A lysine stands out among the alanines and leucines of a helical surface on the target, a DUF1904 family protein from Aerococcaceae. A 93-residue minibinder is modelled against this surface, mainly through its strands. All structures and outcomes here come from computation, and no affinity has been measured.

Target: MILVPQLIFKGVKAEEVAQLSASLPTELSRLTDTPEDYFTFELVTSLFFNQGNQVAMYPLIEIKQFNRGLTVEQAMAKLIQAAICELGYQECEVYFTHIDKENYYE

Starting binder: GKKIKIIEFGNYLFLKIEGEDEKGEYDFTAYTIQSQKSKKDKNVYNAILLLRKKGEQYVALIDFNVKTLEYKMVIIGKLEEVDVEKLAKKIFN

Co-folded model of the target and the binder:
């Protein structure tokens, strides 16, 4: 069974991740039939560069989880994109990294 | 009643719809999976929704008018019984 969806944020602020960690689990739990406390929220501080210059980055969110199928994952991505948009960002990229069950130890 | 959250970005419409039963208790929640602005009416979006009701997941279609807030929603079937990619090709072609 699915045990730990991990949401990894880049290009946003720590206070924003804190806010999202309070609101998103309810909606994600409804979409995935996964307990709210299984969702983890991580901010990764990153520097971005383009052609020799440090540049700003748009919000980039990686979701590490077991494969939940295309339809459910599309709904998760759109929910997250909408939440980021509500914070005032004009764009948000979301992608999934699927964990191999044989490589997961709890 | 129903609570509706609407967020437009680009040609995409995010919808979250929460419905109540006759007793005013939680009945279902629906979320946009895919959407496209209608070619016939710029105020209308056609969308496919993932809907959760009584522990089951369904696929639904909606035509939603962002100006009038009027909509028509039809449940197509349970998630495991609907080929969402094939449905999207028919609806958004």
């Amino acid at each position: 069974m699915i045990l730990v969806p991990q949401l990894i944020f880049k290009g946003v602020k720590a206070e924003e991740v804190a806010q999202l960690s309070a609101s998103l689990p309810t909606e994600l739990s409804r979409l995935t039939d996964t307990p709210e406390d299984y969702f983890t929220f991580e901010l990764v501080t990153s520097l971005f560069f383009n052609q020799g210059n440090q540049v700003a980055m748009y919000p980039l969110i990686e979701i590490k989880q077991f494969n939940r199928g295309l339809t459910v994952e599309q709904a998760m991505a759109k929910l997250i994109q909408a939440a980021i948009c509500e914070l005032g960002y004009q764009e948000c990229e979301v992608y999934f990294t699927h964990i191999d069950k044989e490589n997961y130890y709890e | 009643g129903k609570k509706i959250k609407i967020i437009e970005f680009g040609n995409y419409l995010f919808l979250k719809i929460e419905g109540e039963d006759e007793k005013g208790e939680y009945d279902f929640t629906a979320y946009t999976i895919q959407s496209q602005k209608s070619k016939k009416d710029k105020n209308v979006y056609n969308a496919i929704l993932l809907l959760r009701k009584k522990g089951e997941q369904y696929v639904a279609l909606i035509d939603f008018n962002v100006k009038t807030l009027e909509y028509k929603m039809v449940i197509i079937g349970k998630l495991e019984e609907v080929d969402v990619e094939k449905l999207a090709k028919k609806i958004f072609n």

Each mutant is made from, and compared with, the reference: the best design so far.

## Mutant 1: K5P

The binder's K5, in the first strand, forms a salt bridge with target E86. The K5P variant is predicted to be less able to bind, and the model cannot place it reliably. Proline removes the charge and a backbone hydrogen-bond donor, so it may disturb the strand itself.

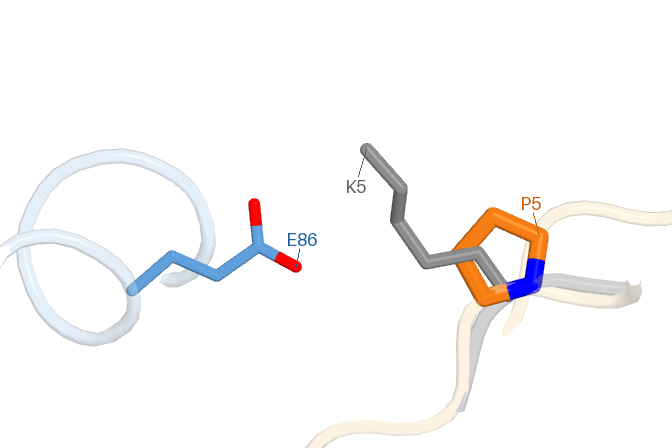
K5P near target E86, with the old side chain gray, the new one orange and the target blue. The close-ups each come from a single predicted structure, whose polar contacts are dashed; only those that persist from model to model count as bonds in the text.

## Mutant 2: Y31M

In the third strand, binder Y31 hydrogen-bonds to target E27 and rests against target L31 and L79. The computed effect of Y31M on binding is unfavorable, with no dependable pose. Methionine is hydrophobic but offers neither ring nor hydroxyl, and this spot probably uses both.

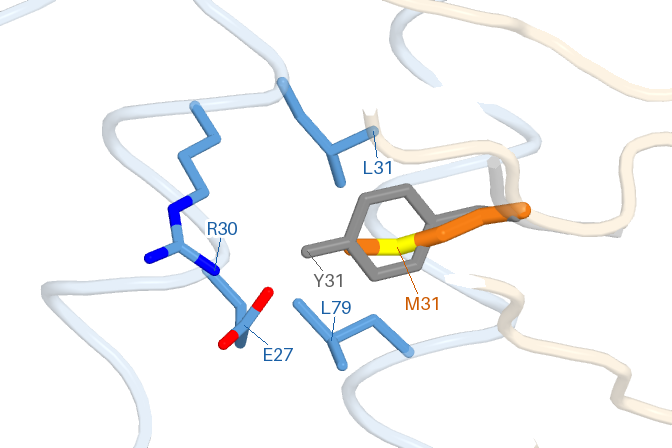
Y31M beside target E27, R30, L31 and L79.

## Mutant 3: I7A/L50Y

Binder I7 lies against target A82, C85 and E86, while binder L50, in the fourth strand, covers target V72 and A75. With I7A/L50Y, the target is expected to find a looser partner. The complex is uncertain. Alanine may leave a gap or tyrosine may crowd the helix; the pair cannot separate these explanations.

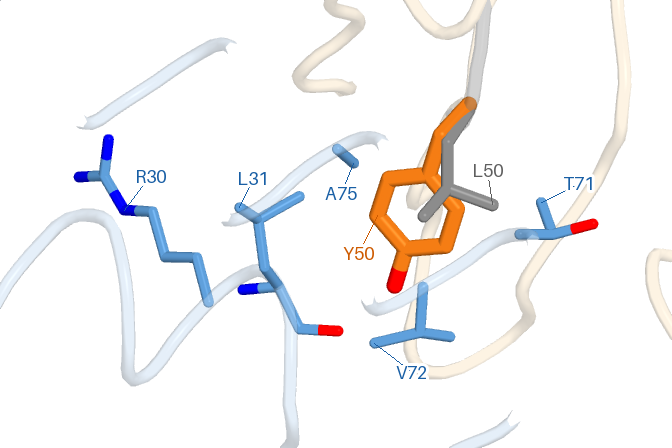
L50Y, laid onto the earlier design's pose, with target R30, L31, T71, V72 and A75.

## Mutant 4: F14Y

Binder F14, in the second strand, sits against target K78, L79 and A82. For F14Y, the predicted verdict is neutral. Tyrosine touches the same residues, suggesting that the ring does the work and the hydroxyl adds little.

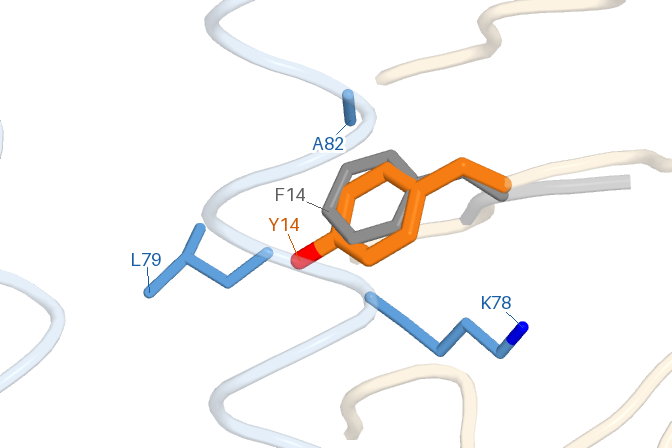
F14Y against target K78, L79 and A82.

## Mutant 5: F14K/I91A

This mutant replaces the same binder ring along with I91, a helix residue lacking steady target contact. Should F14K/I91A be adopted, the target is predicted to be held more weakly. No reliable pose emerges. Lysine would bring positive charge beside target K78, though the alanine could also loosen the binder's fold.

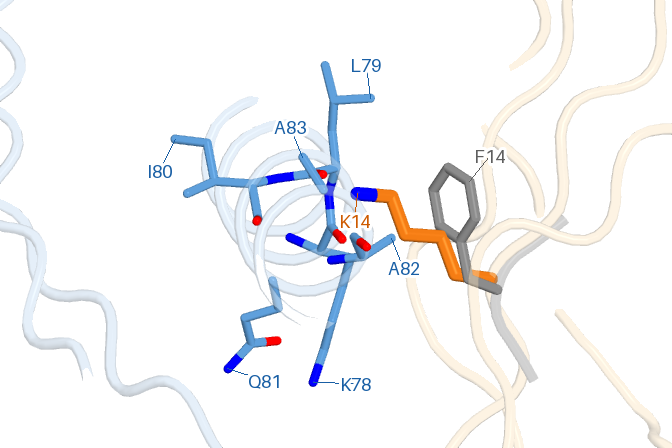
F14K, laid onto the earlier design's pose, with target K78, L79, I80, Q81, A82 and A83.

## Mutant 6: K5Y/I7V

Binder K5 pairs with target E86, and I7 contacts the same end of that helix. Against the reference, K5Y/I7V roughly ties on predicted affinity. Y5 has no steady contact, while V7 still reaches target A82, C85 and E86. The salt bridge thus looks dispensable, at least in this pairing, which fits proline having harmed the strand.

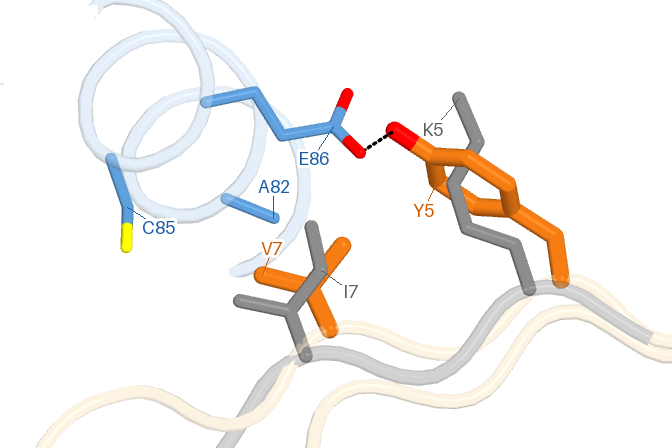
K5Y/I7V near target A82, C85 and E86.

## Mutant 7: V84T

Binder V84, on the helix, touches target T71. The V84T variant is predicted to bind about as well as the reference. Threonine keeps the contact and adds a hydrogen bond to T71, which may only repay the cost of taking its hydroxyl out of water.

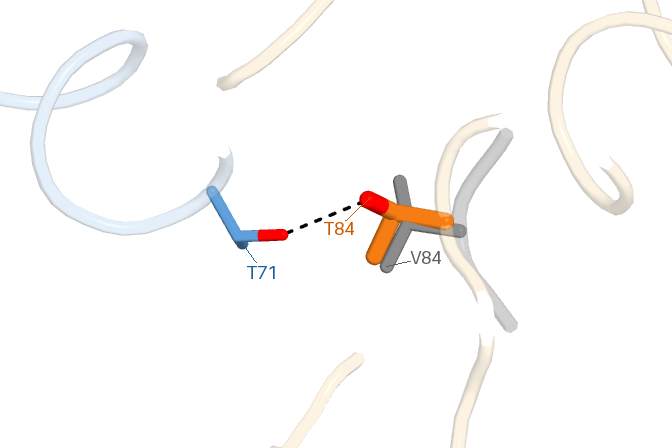
V84T beside target T71.

## Mutant 8: K5E/E70D

Here the binder's K5, partner of target E86, changes together with E70, a sixth-strand residue without steady target contact. The modelled effect of K5E/E70D on binding is unfavorable, and the pose is unresolved. Repulsion between E5 and target E86 is plausible, although E70D may contribute.

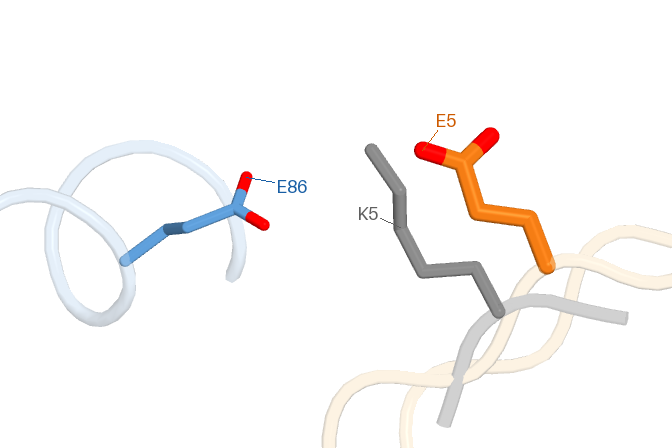
K5E near target E86.

## Mutant 9: L50F

Binder L50 fits against target V72 and A75. If L50F is introduced, the target is expected to find a looser partner. The model settles on no trustworthy complex. Both aromatic replacements here have fared worse, this one alone, suggesting too little room for a ring.

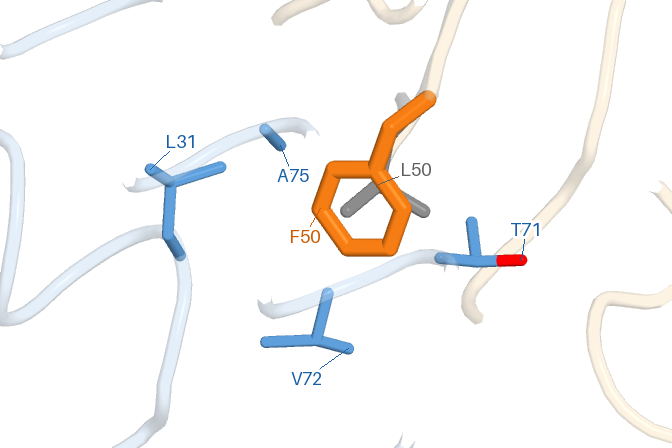
L50F with target L31, T71, V72 and A75.

## Mutant 10: F14H

Binder F14 spans target K78, L79 and A82. For F14H, the computed binding verdict is unfavorable, and its placement is uncertain. Histidine is smaller and more polar than phenylalanine or tyrosine, so it probably covers this hydrophobic patch poorly.

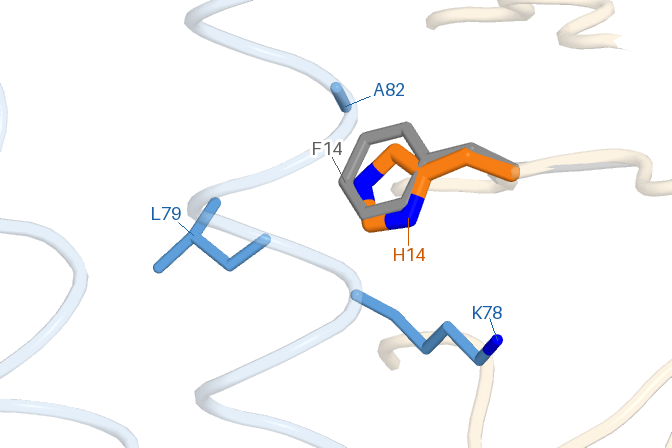
F14H with target K78, L79 and A82.

## Mutant 11: F14W

The binder's ring over target K78, L79 and A82 changes again. With F14W, the target is predicted to be held more tightly, and this mutant becomes the reference. Tryptophan touches the same residues, while binder Y12 largely loses its contact with K78. The broader ring likely buries more of the patch.

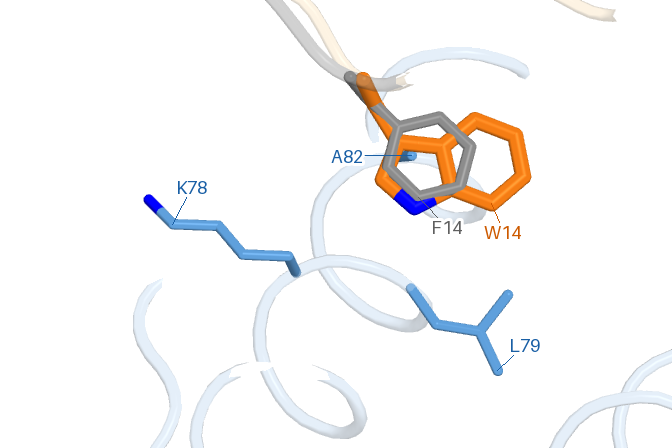
F14W against target K78, L79 and A82.

## Mutant 12: F9I/Y12E

In the reference, binder F9 lies on target Q81, A82 and C85, and Y12 only grazes target K78. F9I/Y12E wins on predicted affinity by a large margin, and both substitutions carry forward. I9 keeps A82 and C85, and E12 forms a salt bridge with K78. That charge pair is an appealing explanation, but isoleucine may also fit better, and neither is tested alone.

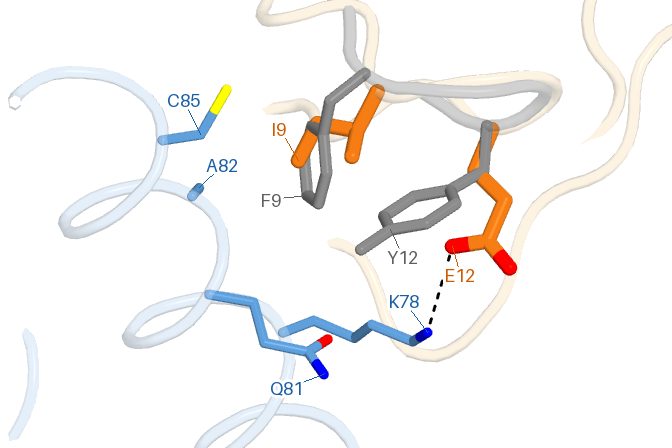
F9I/Y12E with target K78, Q81, A82 and C85.

## Mutant 13: L79R

The binder's own L79, in a loop, touches target T71. The L79R variant is predicted to be about equally able to bind, so leucine stays. Arginine reaches both T71 and V72, probably with its hydrocarbon stem, but forms no salt bridge.

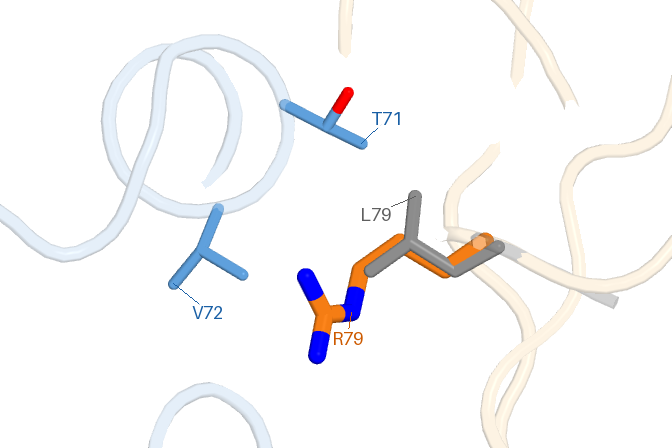
Binder L79R beside target T71 and V72.

## Mutant 14: I33R/V84I

Binder I33, in the third strand, contacts target T71 and Q74, and binder V84 also meets T71. The computed effect of I33R/V84I on binding is strongly unfavorable, leaving no credible pose. A long, charged arginine may fit badly against the helix, but the larger isoleucine could add crowding.

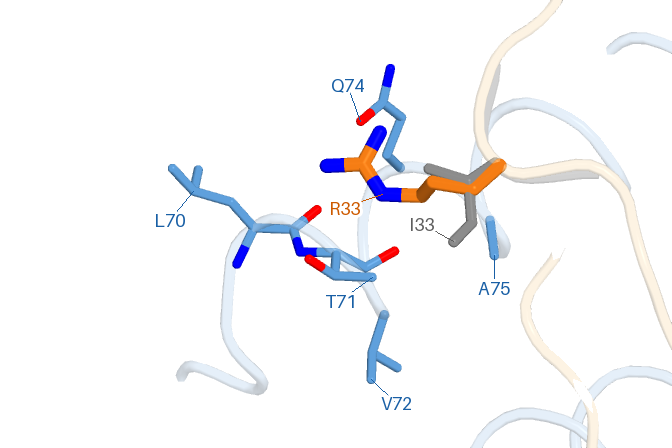
I33R, laid onto the earlier design's pose, with target L70, T71, V72, Q74 and A75.

## Mutant 15: W14Q/Y31Q

Binder W14 covers target K78, L79 and A82, while Y31 hydrogen-bonds to target E27 and leans on R30 and L31. Given W14Q/Y31Q, the target is expected to find a far looser partner. The complex cannot be placed with confidence. Losing both rings probably strips away much of the packing, consistent with earlier results at each position, though their shares are unknown.

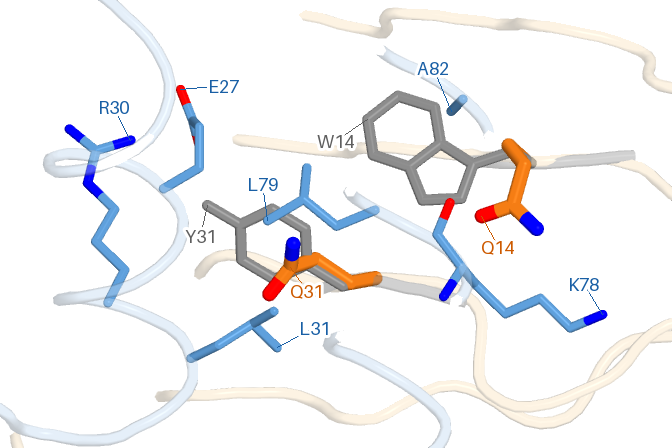
W14Q/Y31Q, laid onto the earlier design's pose, with target E27, R30, L31, K78, L79 and A82.

## Mutant 16: Q57L/E85Q

Binder Q57, in the fifth strand, hydrogen-bonds to the backbone of target L31, and binder E85, on the helix, brushes target L70. For Q57L/E85Q, the predicted verdict is favorable, and both substitutions are kept. L57 only skims target L31 and V72, while Q85 rests on L70. Elsewhere, binder T29 gains packing and a hydrogen bond with target R30, and binder R52 loses its salt bridge to target D33. A neutral residue may suit L70 better, but these mixed changes do not clearly explain the gain.

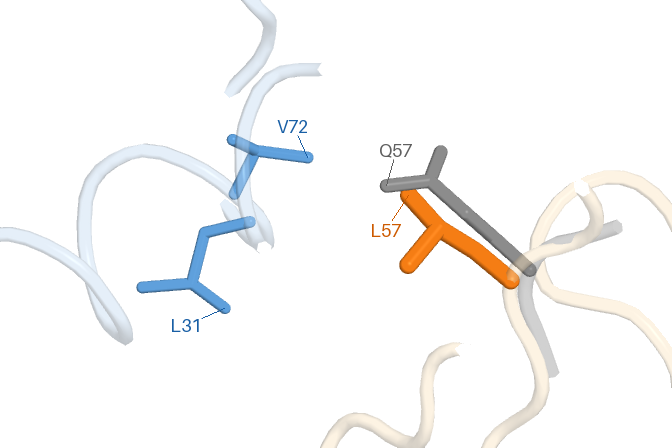
Q57L near target L31 and V72.

## What the target wants

The best design overall combines F9I/Y12E/F14W/Q57L/E85Q. It is predicted to bind far better than the start, with a confidently modelled interface.

Final binder: GKKIKIIEIGNELWLKIEGEDEKGEYDFTAYTIQSQKSKKDKNVYNAILLLRKKGELYVALIDFNVKTLEYKMVIIGKLEEVDVQKLAKKIFN

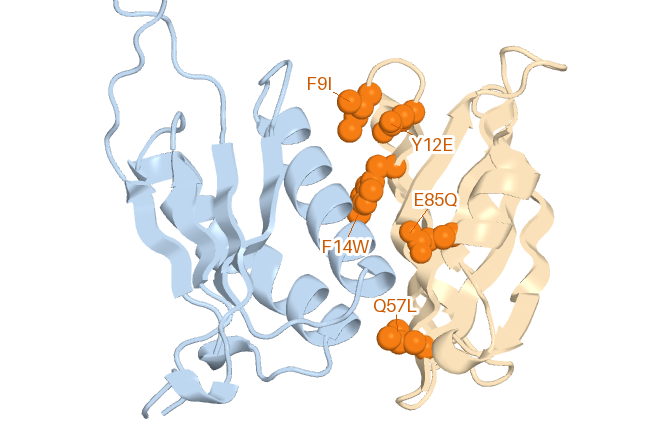
The final complex, with the target pale blue, the binder pale orange and side chains that differ from the start as orange spheres.

The predictions favor a large aromatic at binder position 14, preferably tryptophan, over target K78, L79 and A82. Beside it they favor the pairing of glutamate at 12, facing K78, with isoleucine at 9, on A82 and C85. Binder Y31 is worth keeping for its packing and hydrogen bonds around target E27, R30 and L31, a region also served by binder K16, E18, T29 and R52.

Branched aliphatic side chains suit binder positions 7, 33 and 50 along the target helix, and L57 with Q85 is favored as a pair. Binder positions 5, 79 and 84 tolerate some change without predicted gain. The predictions argue against proline at 5, histidine at 14, methionine at 31 and a ring at 50. On the weaker evidence of double mutants, they also discourage glutamate at 5, alanine at 7, lysine at 14, glutamine at 14 or 31, and arginine at 33.